# Designing a nanobody against a Mogibacterium LytTR-type domain

The target, an HTH LytTR-type domain-containing protein from Mogibacterium: MEKDGNGSKDVIPIITKERYCKIKVDEIEFIEQIESMLHIMTIEHQEYIFRGKIEDIVPIISGKSFYRVMKKLVVNFDNVQNMGKSTMNFVSGITYGIGRNNFLKARRAYKNYLYGYPPFLGREERHGSNVAETFEYQGREEDMEEE

The starting nanobody: DVQLVESGGGLVQAGGSLRVSCAASGRSFDDYNFGWFRQAPGKEREFVAAIKSRSNATYYADSVKGRFTISRDSAKNTVYLQMNSLKPEDTAVYYCAAVNAYVDSYYNRDDDYDYWGQGTQVTVSS

This is the structural model for those sequences.
Amino acid sequence: MEKDGNGSKDVIPIITKERYCKIKVDEIEFIEQIESMLHIMTIEHQEYIFRGKIEDIVPIISGKSFYRVMKKLVVNFDNVQNMGKSTMNFVSGITYGIGRNNFLKARRAYKNYLYGYPPFLGREERHGSNVAETFEYQGREEDMEEE
Amino acid sequence: DVQLVESGGGLVQAGGSLRVSCAASGRSFDDYNFGWFRQAPGKEREFVAAIKSRSNATYYADSVKGRFTISRDSAKNTVYLQMNSLKPEDTAVYYCAAVNAYVDSYYNRDDDYDYWGQGTQVTVSS
Repeated sequence: MEKDGNGSKDVIPIITKERYCKIKVDEIEFIEQIESMLHIMTIEHQEYIFRGKIEDIVPIISGKSFYRVMKKLVVNFDNVQNMGKSTMNFVSGITYGIGRNNFLKARRAYKNYLYGYPPFLGREERHGSNVAETFEYQGREEDMEEE
Repeated sequence: DVQLVESGGGLVQAGGSLRVSCAASGRSFDDYNFGWFRQAPGKEREFVAAIKSRSNATYYADSVKGRFTISRDSAKNTVYLQMNSLKPEDTAVYYCAAVNAYVDSYYNRDDDYDYWGQGTQVTVSS
């Protein structure tokens, strides 16, 4: 029996008309949103492709080693072996190229992760569509911050 | 469907460079993931490199990483394999392969690729 506290038992279930399977969260290298499809690459060299949005899986991967590089790309720092000149190099041998500004932010986040700080799953800037989600954190609203 | 034709093979000295090309004809070049495989005489076909559609991810076999670069040019419907620092053990027939980018696959397994070219010979002399 596996427990959520260990992290190794968390899964992303894939339940479609064509298949039922699961992706072990700790085996994920990166997650791409390409159009209406999620593309999830694993350390076993397998890519899983199914309809969905990154936001649908955020609750499952939140609080773990995942870092959001850009709106449509999330990486699992546990499976990043190193950072290259403008690339993330995954343990499977995959090389993922990143634009200059996103790379600098990712490299800083990766350094902090190596020092034991959890990576930031969301982008730093959130626009109006996410304001309600910001307020859901506390069991109390900010105008009632005196707990 | 897609049809694949490799070109650019030839004879090259060890330490040299060569670029092979894979021309894809048919519709929707950007809907396919592409891979390069190679087969030396008497050996099984082996994975070399792969490139994902609409992504910056590239994949390399350990034996070629750092020496080979896969790229694609959607305007020319062509996939390239730039091979540098060539060694005699790189001698093989190089095959281009393609698979639908929206189907689950192992990028390094030849059985997962549905479309194949005829191959181009690369010979690296000592």

The site lies mostly on the target's strands. The binder's CDR2 loop meets target Glu32, Ile34, Glu47 and the stretch from Ile94 to Gly97, while CDR3 covers target Arg19, Met37, His39, Met41 and Glu44 through Ile49. Numbering is sequential along each chain, without an antibody scheme.

Every structure and outcome here is computed, and none is measured. Each trial modifies the incumbent, the best design so far, and is compared with it.

## Trial 1: N56G and Y106R

Is the N56G, Y106R variant a stronger binder?

Prediction: No, it binds about as well. In CDR2, Asn56 rests against target Tyr96 and hydrogen-bonds to Gly97, whereas glycine keeps no lasting contact. In CDR3, Arg106 trades tyrosine's hydrogen bond to target Gln46 for one to the Glu44 backbone. A loss and a gain may cancel, but the trial cannot separate them. The incumbent stays.

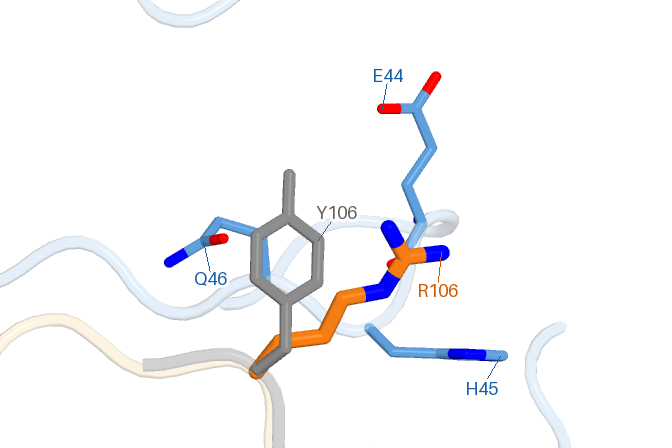
Y106R beside target Glu44, His45 and Gln46, with the old side chain gray, the new one orange and the target's residues blue. These views use one predicted model apiece and draw its polar contacts as dashes; the text follows the consensus of the predictions, so the two can differ.

## Trial 2: A101L

Does A101L favour binding or disfavour it?

Prediction: Neither, it seems. Ala101 in CDR3 only grazes target His39 and Ile49. The longer leucine settles against His39, but this apparently adds too little, and alanine stays.

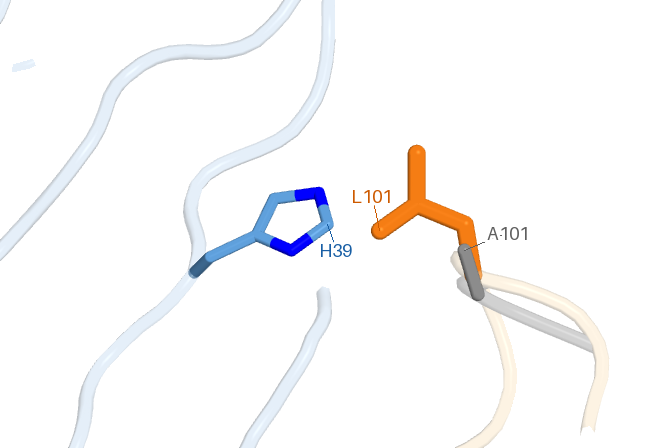
A101L beside target His39.

## Trial 3: S105G and Y106R

Do S105G and Y106R improve complementarity at the interface?

Prediction: Yes, binding improves. Gly105 keeps serine's backbone hydrogen bond to target Glu47 and adds one to Gln46. Arg106, like tyrosine, lies against target His45 and bonds to Gln46. Glycine may let the loop fit the strand better, and arginine may suit the acidic neighbourhood. Both are carried forward, with neither isolated as the cause.

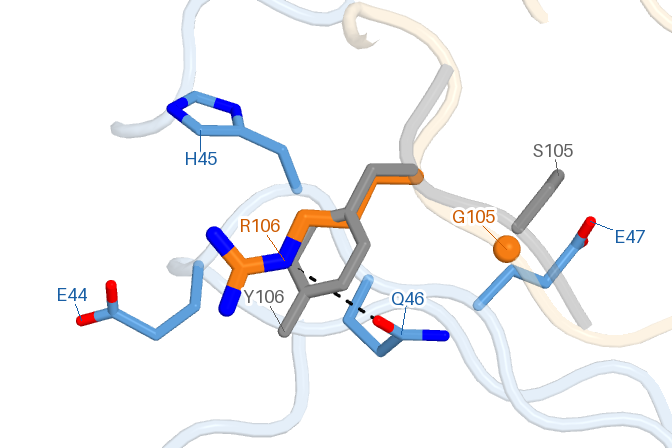
S105G and Y106R beside target Glu44, His45, Gln46 and Glu47.

## Trial 4: A101D

Does A101D strengthen the binder's hold on the target?

Prediction: No, binding gets weaker. Aspartate is as marginal a contact as alanine, and the binder's neighbouring Tyr102 comes away from target His39. An unpaired negative charge is plausibly costly against this glutamate-rich surface. Alanine stays.

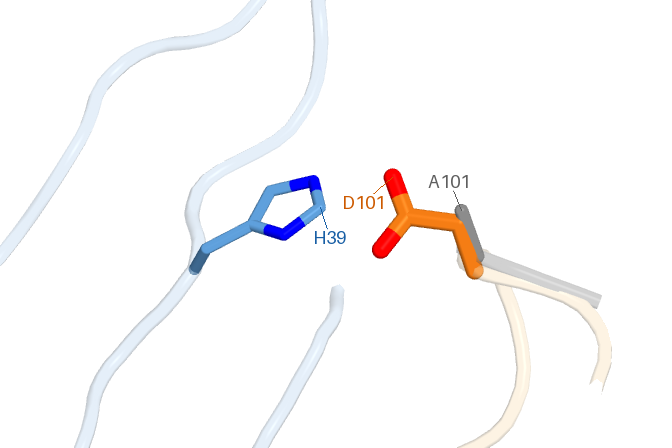
A101D beside target His39.

## Trial 5: K52H and R54K

Is the K52H, R54K variant a stronger binder?

Prediction: No, it is a much weaker one. Lys52 in CDR2 forms salt bridges with target Glu32 and Glu47 and hydrogen-bonds to His39. Histidine, shorter and mostly neutral, manages only a hydrogen bond to Glu47. Lys54 preserves arginine's contact with target Ile34 and salt bridge to Glu35, so suspicion falls on position 52. Neither is kept.

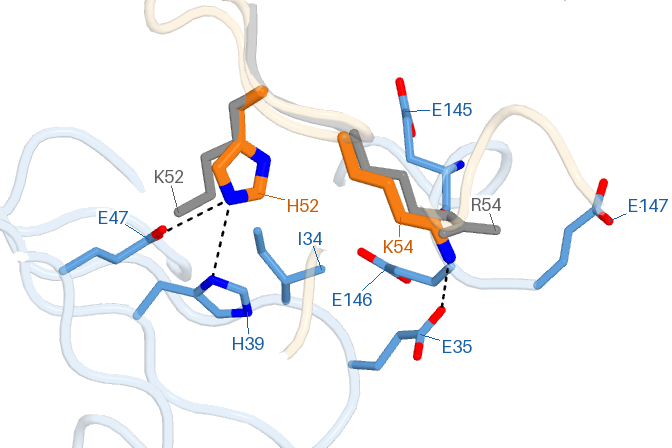
K52H and R54K beside target Ile34, Glu35, His39 and Glu47.

## Trial 6: T58I

Does T58I favour binding or disfavour it?

Prediction: Favours it. This CDR2 position pairs backbone to backbone with target Thr95. Isoleucine keeps that pairing, and its backbone gains a further hydrogen bond to Thr95. Its side chain makes no new contact, so the gain is only partly explained. Ile58 joins the incumbent.

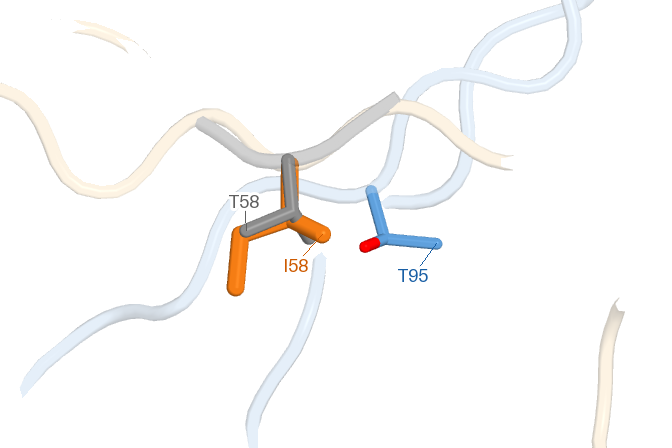
T58I beside target Thr95.

## Trial 7: K52M, A101F and R106H

Do K52M, A101F and R106H improve the fit to the target?

Prediction: No, binding worsens sharply. Phe101 reaches target Ile34 and His39, and His106 keeps arginine's contacts with His45 and Gln46. Met52 is about as long as lysine but uncharged, and the bonds to target Glu32, Glu47 and His39 vanish. That is the likeliest cause, and all three substitutions are dropped.

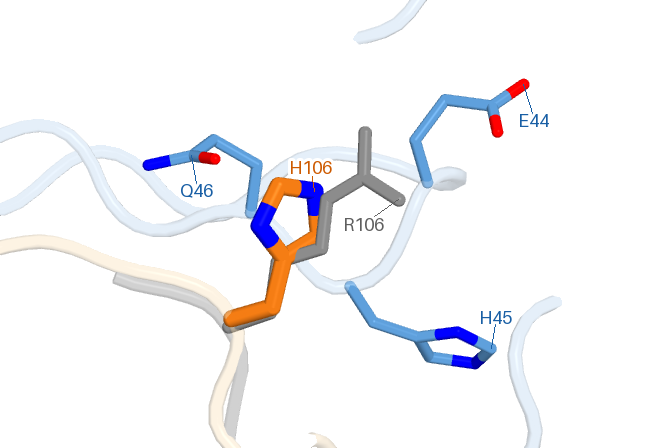
R106H beside target Glu44, His45 and Gln46.

## Trial 8: A101L and Y107W

Do A101L and Y107W tighten the binder's grip?

Prediction: Yes, they strengthen binding. Leu101 again meets target His39. In CDR3, Tyr107 lies against target Met41, His45 and Ile94. Tryptophan stays on Met41, pairs with the His45 backbone and hydrogen-bonds to Glu47, probably through its ring NH. The binder's Tyr59 also shifts from Met41 toward His45. Since A101L alone changes little on an earlier design, tryptophan is the likelier contributor. Both are carried forward.

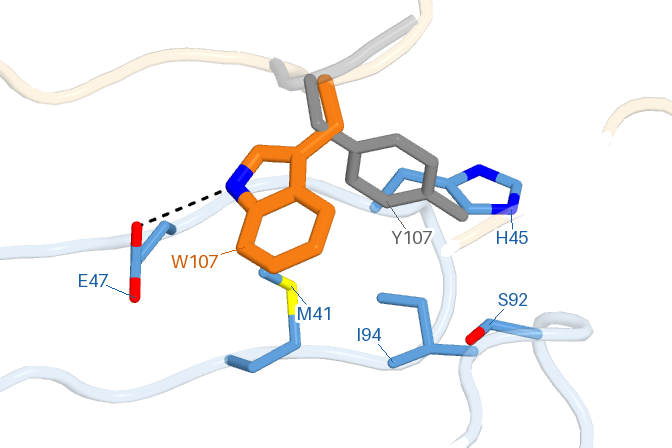
Y107W beside target Met41, His45, Glu47 and Ile94.

## Trial 9: N56L, Y59N and G105D

Is the N56L, Y59N, G105D variant a stronger binder?

Prediction: No, it is far weaker. Leu56 lacks asparagine's side-chain bond to target Gly97, and Asn59 gives up tyrosine's contacts with His45 and Gly93. Asp105 puts a negative charge beside target Glu47, and the binder's Lys52 loses its salt bridge to Glu32. Repulsion is a plausible culprit, though it is not tested alone. The incumbent stays.

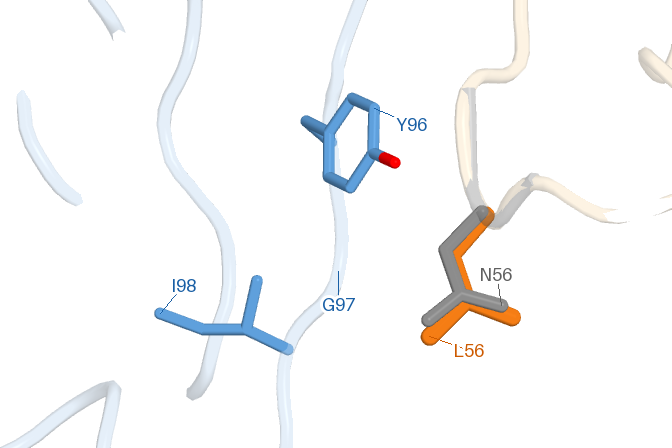
N56L beside target Tyr96, Gly97 and Ile98.

## Trial 10: Y59D, Y102W and N108R

Do Y59D, Y102W and N108R favour binding or disfavour it?

Prediction: They favour it. Asp59 retains only the contact with target Ile94, so tyrosine seems dispensable here. Trp102 gives up a hydrogen bond to target Glu35 and contact with Ile49, but spreads its larger ring over Ile34, Glu35, Met37 and His39. Arg108 stays against target His45 and adds a hydrogen bond that asparagine lacks. These CDR3 gains may outweigh the losses, and all three substitutions are kept.

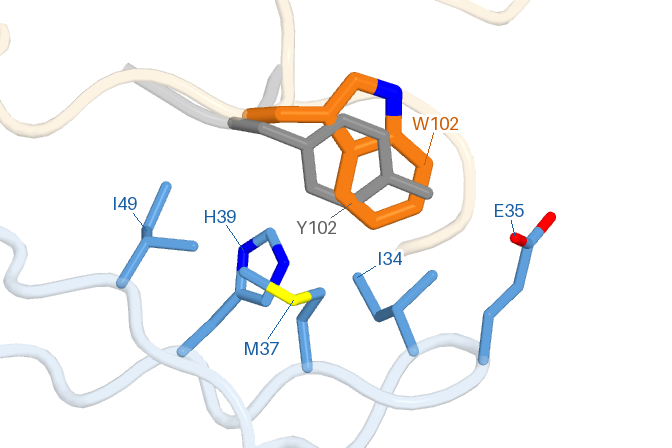
Y102W beside target Ile34, Glu35, Met37, His39 and Ile49.

## Trial 11: K52Y and R54H

Do K52Y and R54H improve complementarity with the target?

Prediction: No, binding worsens greatly. Tyr52 finds no stable partner in place of lysine's salt bridges. His54 still touches target Ile34 but loses arginine's bridge to Glu35, and the binder's Ser55 lets go of Glu32. Removing both positive charges presumably leaves these glutamates poorly matched. Neither substitution survives.

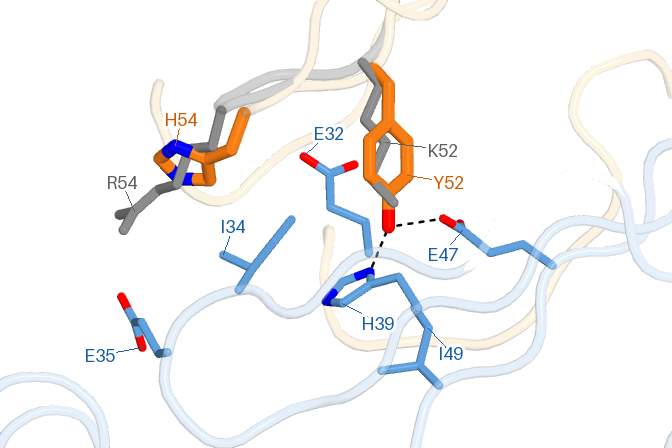
K52Y and R54H beside target Glu32, Ile34, Glu35, His39 and Glu47.

## Trial 12: D104F and W107Q

Do D104F and W107Q strengthen the binder's hold?

Prediction: No, binding gets much weaker. Asp104 in CDR3 forms a salt bridge with target Arg19 and a hydrogen bond to the Ile49 backbone. Phenylalanine lies against Arg19, Glu47 and Tyr48 but can make neither bond. Gln107 merely brushes target His45 and Glu47, losing tryptophan's cover of Met41 and Ile94. Either loss could matter, and the incumbent stays.

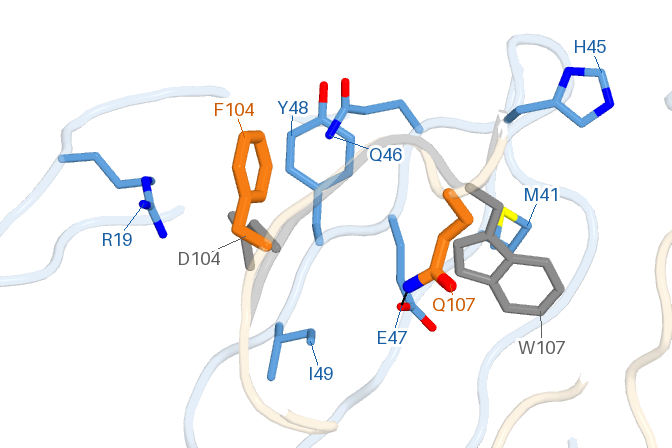
D104F and W107Q beside target Arg19, Met41, His45, Glu47, Tyr48 and Ile49.

## Trial 13: R54Y, I58F and W102H

Is the R54Y, I58F, W102H variant a stronger binder?

Prediction: No, it is weaker. Tyr54 keeps arginine's contact with target Ile34 but not the Glu35 salt bridge. Phe58 preserves the backbone pairing and leans on target Thr95. His102 hydrogen-bonds to target Glu35 and His39, with a smaller ring than tryptophan's. The new contacts apparently fail to repay the lost charge, ring surface or both. None is kept.

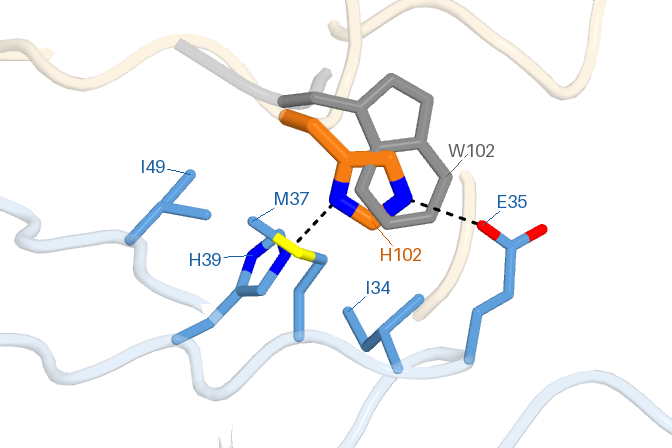
W102H beside target Ile34, Glu35, Met37, His39 and Ile49.

## Trial 14: I58T and W107L

Do I58T and W107L favour binding or disfavour it?

Prediction: They strongly disfavour it. Thr58 still bonds to target Thr95, although it undoes an earlier improvement. Leu107 holds only target Met41, losing His45, Glu47 and Ile94, and the binder's Lys52 slips off His39. Hydrophobicity alone seems insufficient at position 107. The incumbent stays.

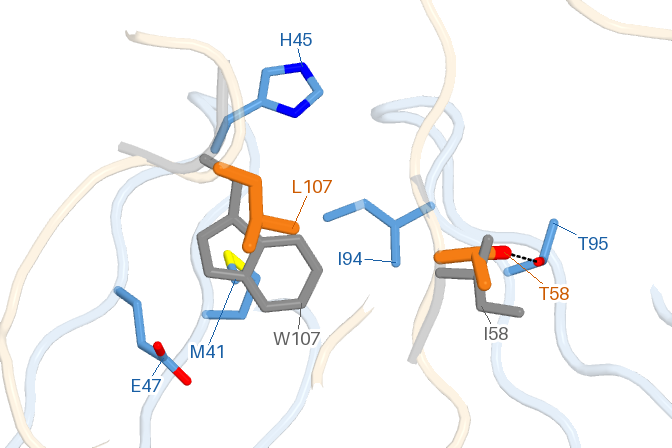
I58T and W107L beside target Met41, His45, Glu47, Ile94 and Thr95.

## Trial 15: D104V

Does D104V improve complementarity at the interface?

Prediction: No, binding worsens. Valine touches target Arg19, Tyr48 and Ile49 but forfeits aspartate's salt bridge and hydrogen bond, and the binder's Lys52 also loses its bridge to Glu32. This lone substitution suggests that nonpolar contact cannot replace the polar bonds here. Asp104 stays.

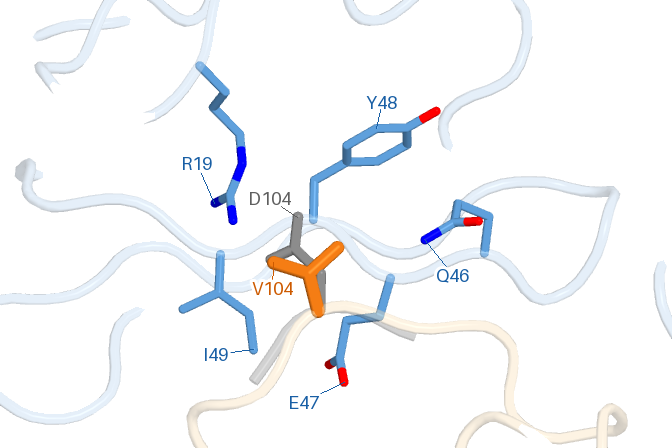
D104V beside target Arg19, Tyr48 and Ile49.

## Trial 16: S55R and G105V

Do S55R and G105V strengthen how the binder holds on?

Prediction: No, binding stays roughly where it is. In CDR2, Arg55 turns serine's hydrogen bond with target Glu32 into a salt bridge and reaches Ile34 and Tyr96, but the binder's Arg54 and Asn56 lose their respective contacts with those two. Val105 keeps the backbone bond to target Glu47 and drops the one to Gln46. Gains and losses may offset, and the incumbent stays.

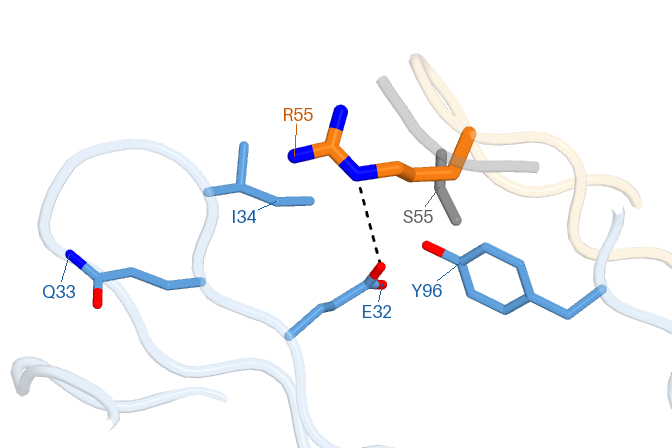
S55R beside target Glu32, Gln33, Ile34 and Tyr96.

## The final design

The best design comes from trial 10 and carries T58I, Y59D, A101L, Y102W, S105G, Y106R, Y107W and N108R. It is predicted to bind far better than the starting nanobody, with a confidently modelled interface.

Its sequence: DVQLVESGGGLVQAGGSLRVSCAASGRSFDDYNFGWFRQAPGKEREFVAAIKSRSNAIDYADSVKGRFTISRDSAKNTVYLQMNSLKPEDTAVYYCAAVNLWVDGRWRRDDDYDYWGQGTQVTVSS

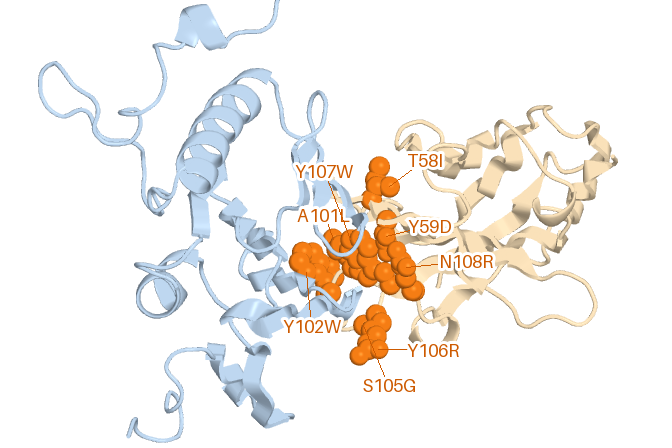
The final complex, with the target pale blue, the binder pale orange and side chains that differ from the start as orange spheres.

## What does this target want from a binder?

The predictions favour matched charges: binder Lys52 between target Glu32 and Glu47, a basic residue at 54 facing Glu35, and Asp104 facing Arg19. Every variant lacking Lys52 fares much worse, though each has other substitutions too.

They also favour large aromatic rings, with binder Trp102 over target Ile34, Met37 and His39, and Trp107 over Met41 and Ile94 while bonding to Glu47. Backbone pairing secures both loops, through binder Asn56 and Ile58 to target Gly97 and Thr95, and through Gly105 to Glu47. Binder Arg106 and Arg108 appear to suit the region around target Glu44 and His45, although neither is tested alone.

On these predictions, avoid removing the charges at binder positions 52, 54 and 104, putting small or non-aromatic side chains at 107, and adding acids at 101 or 105.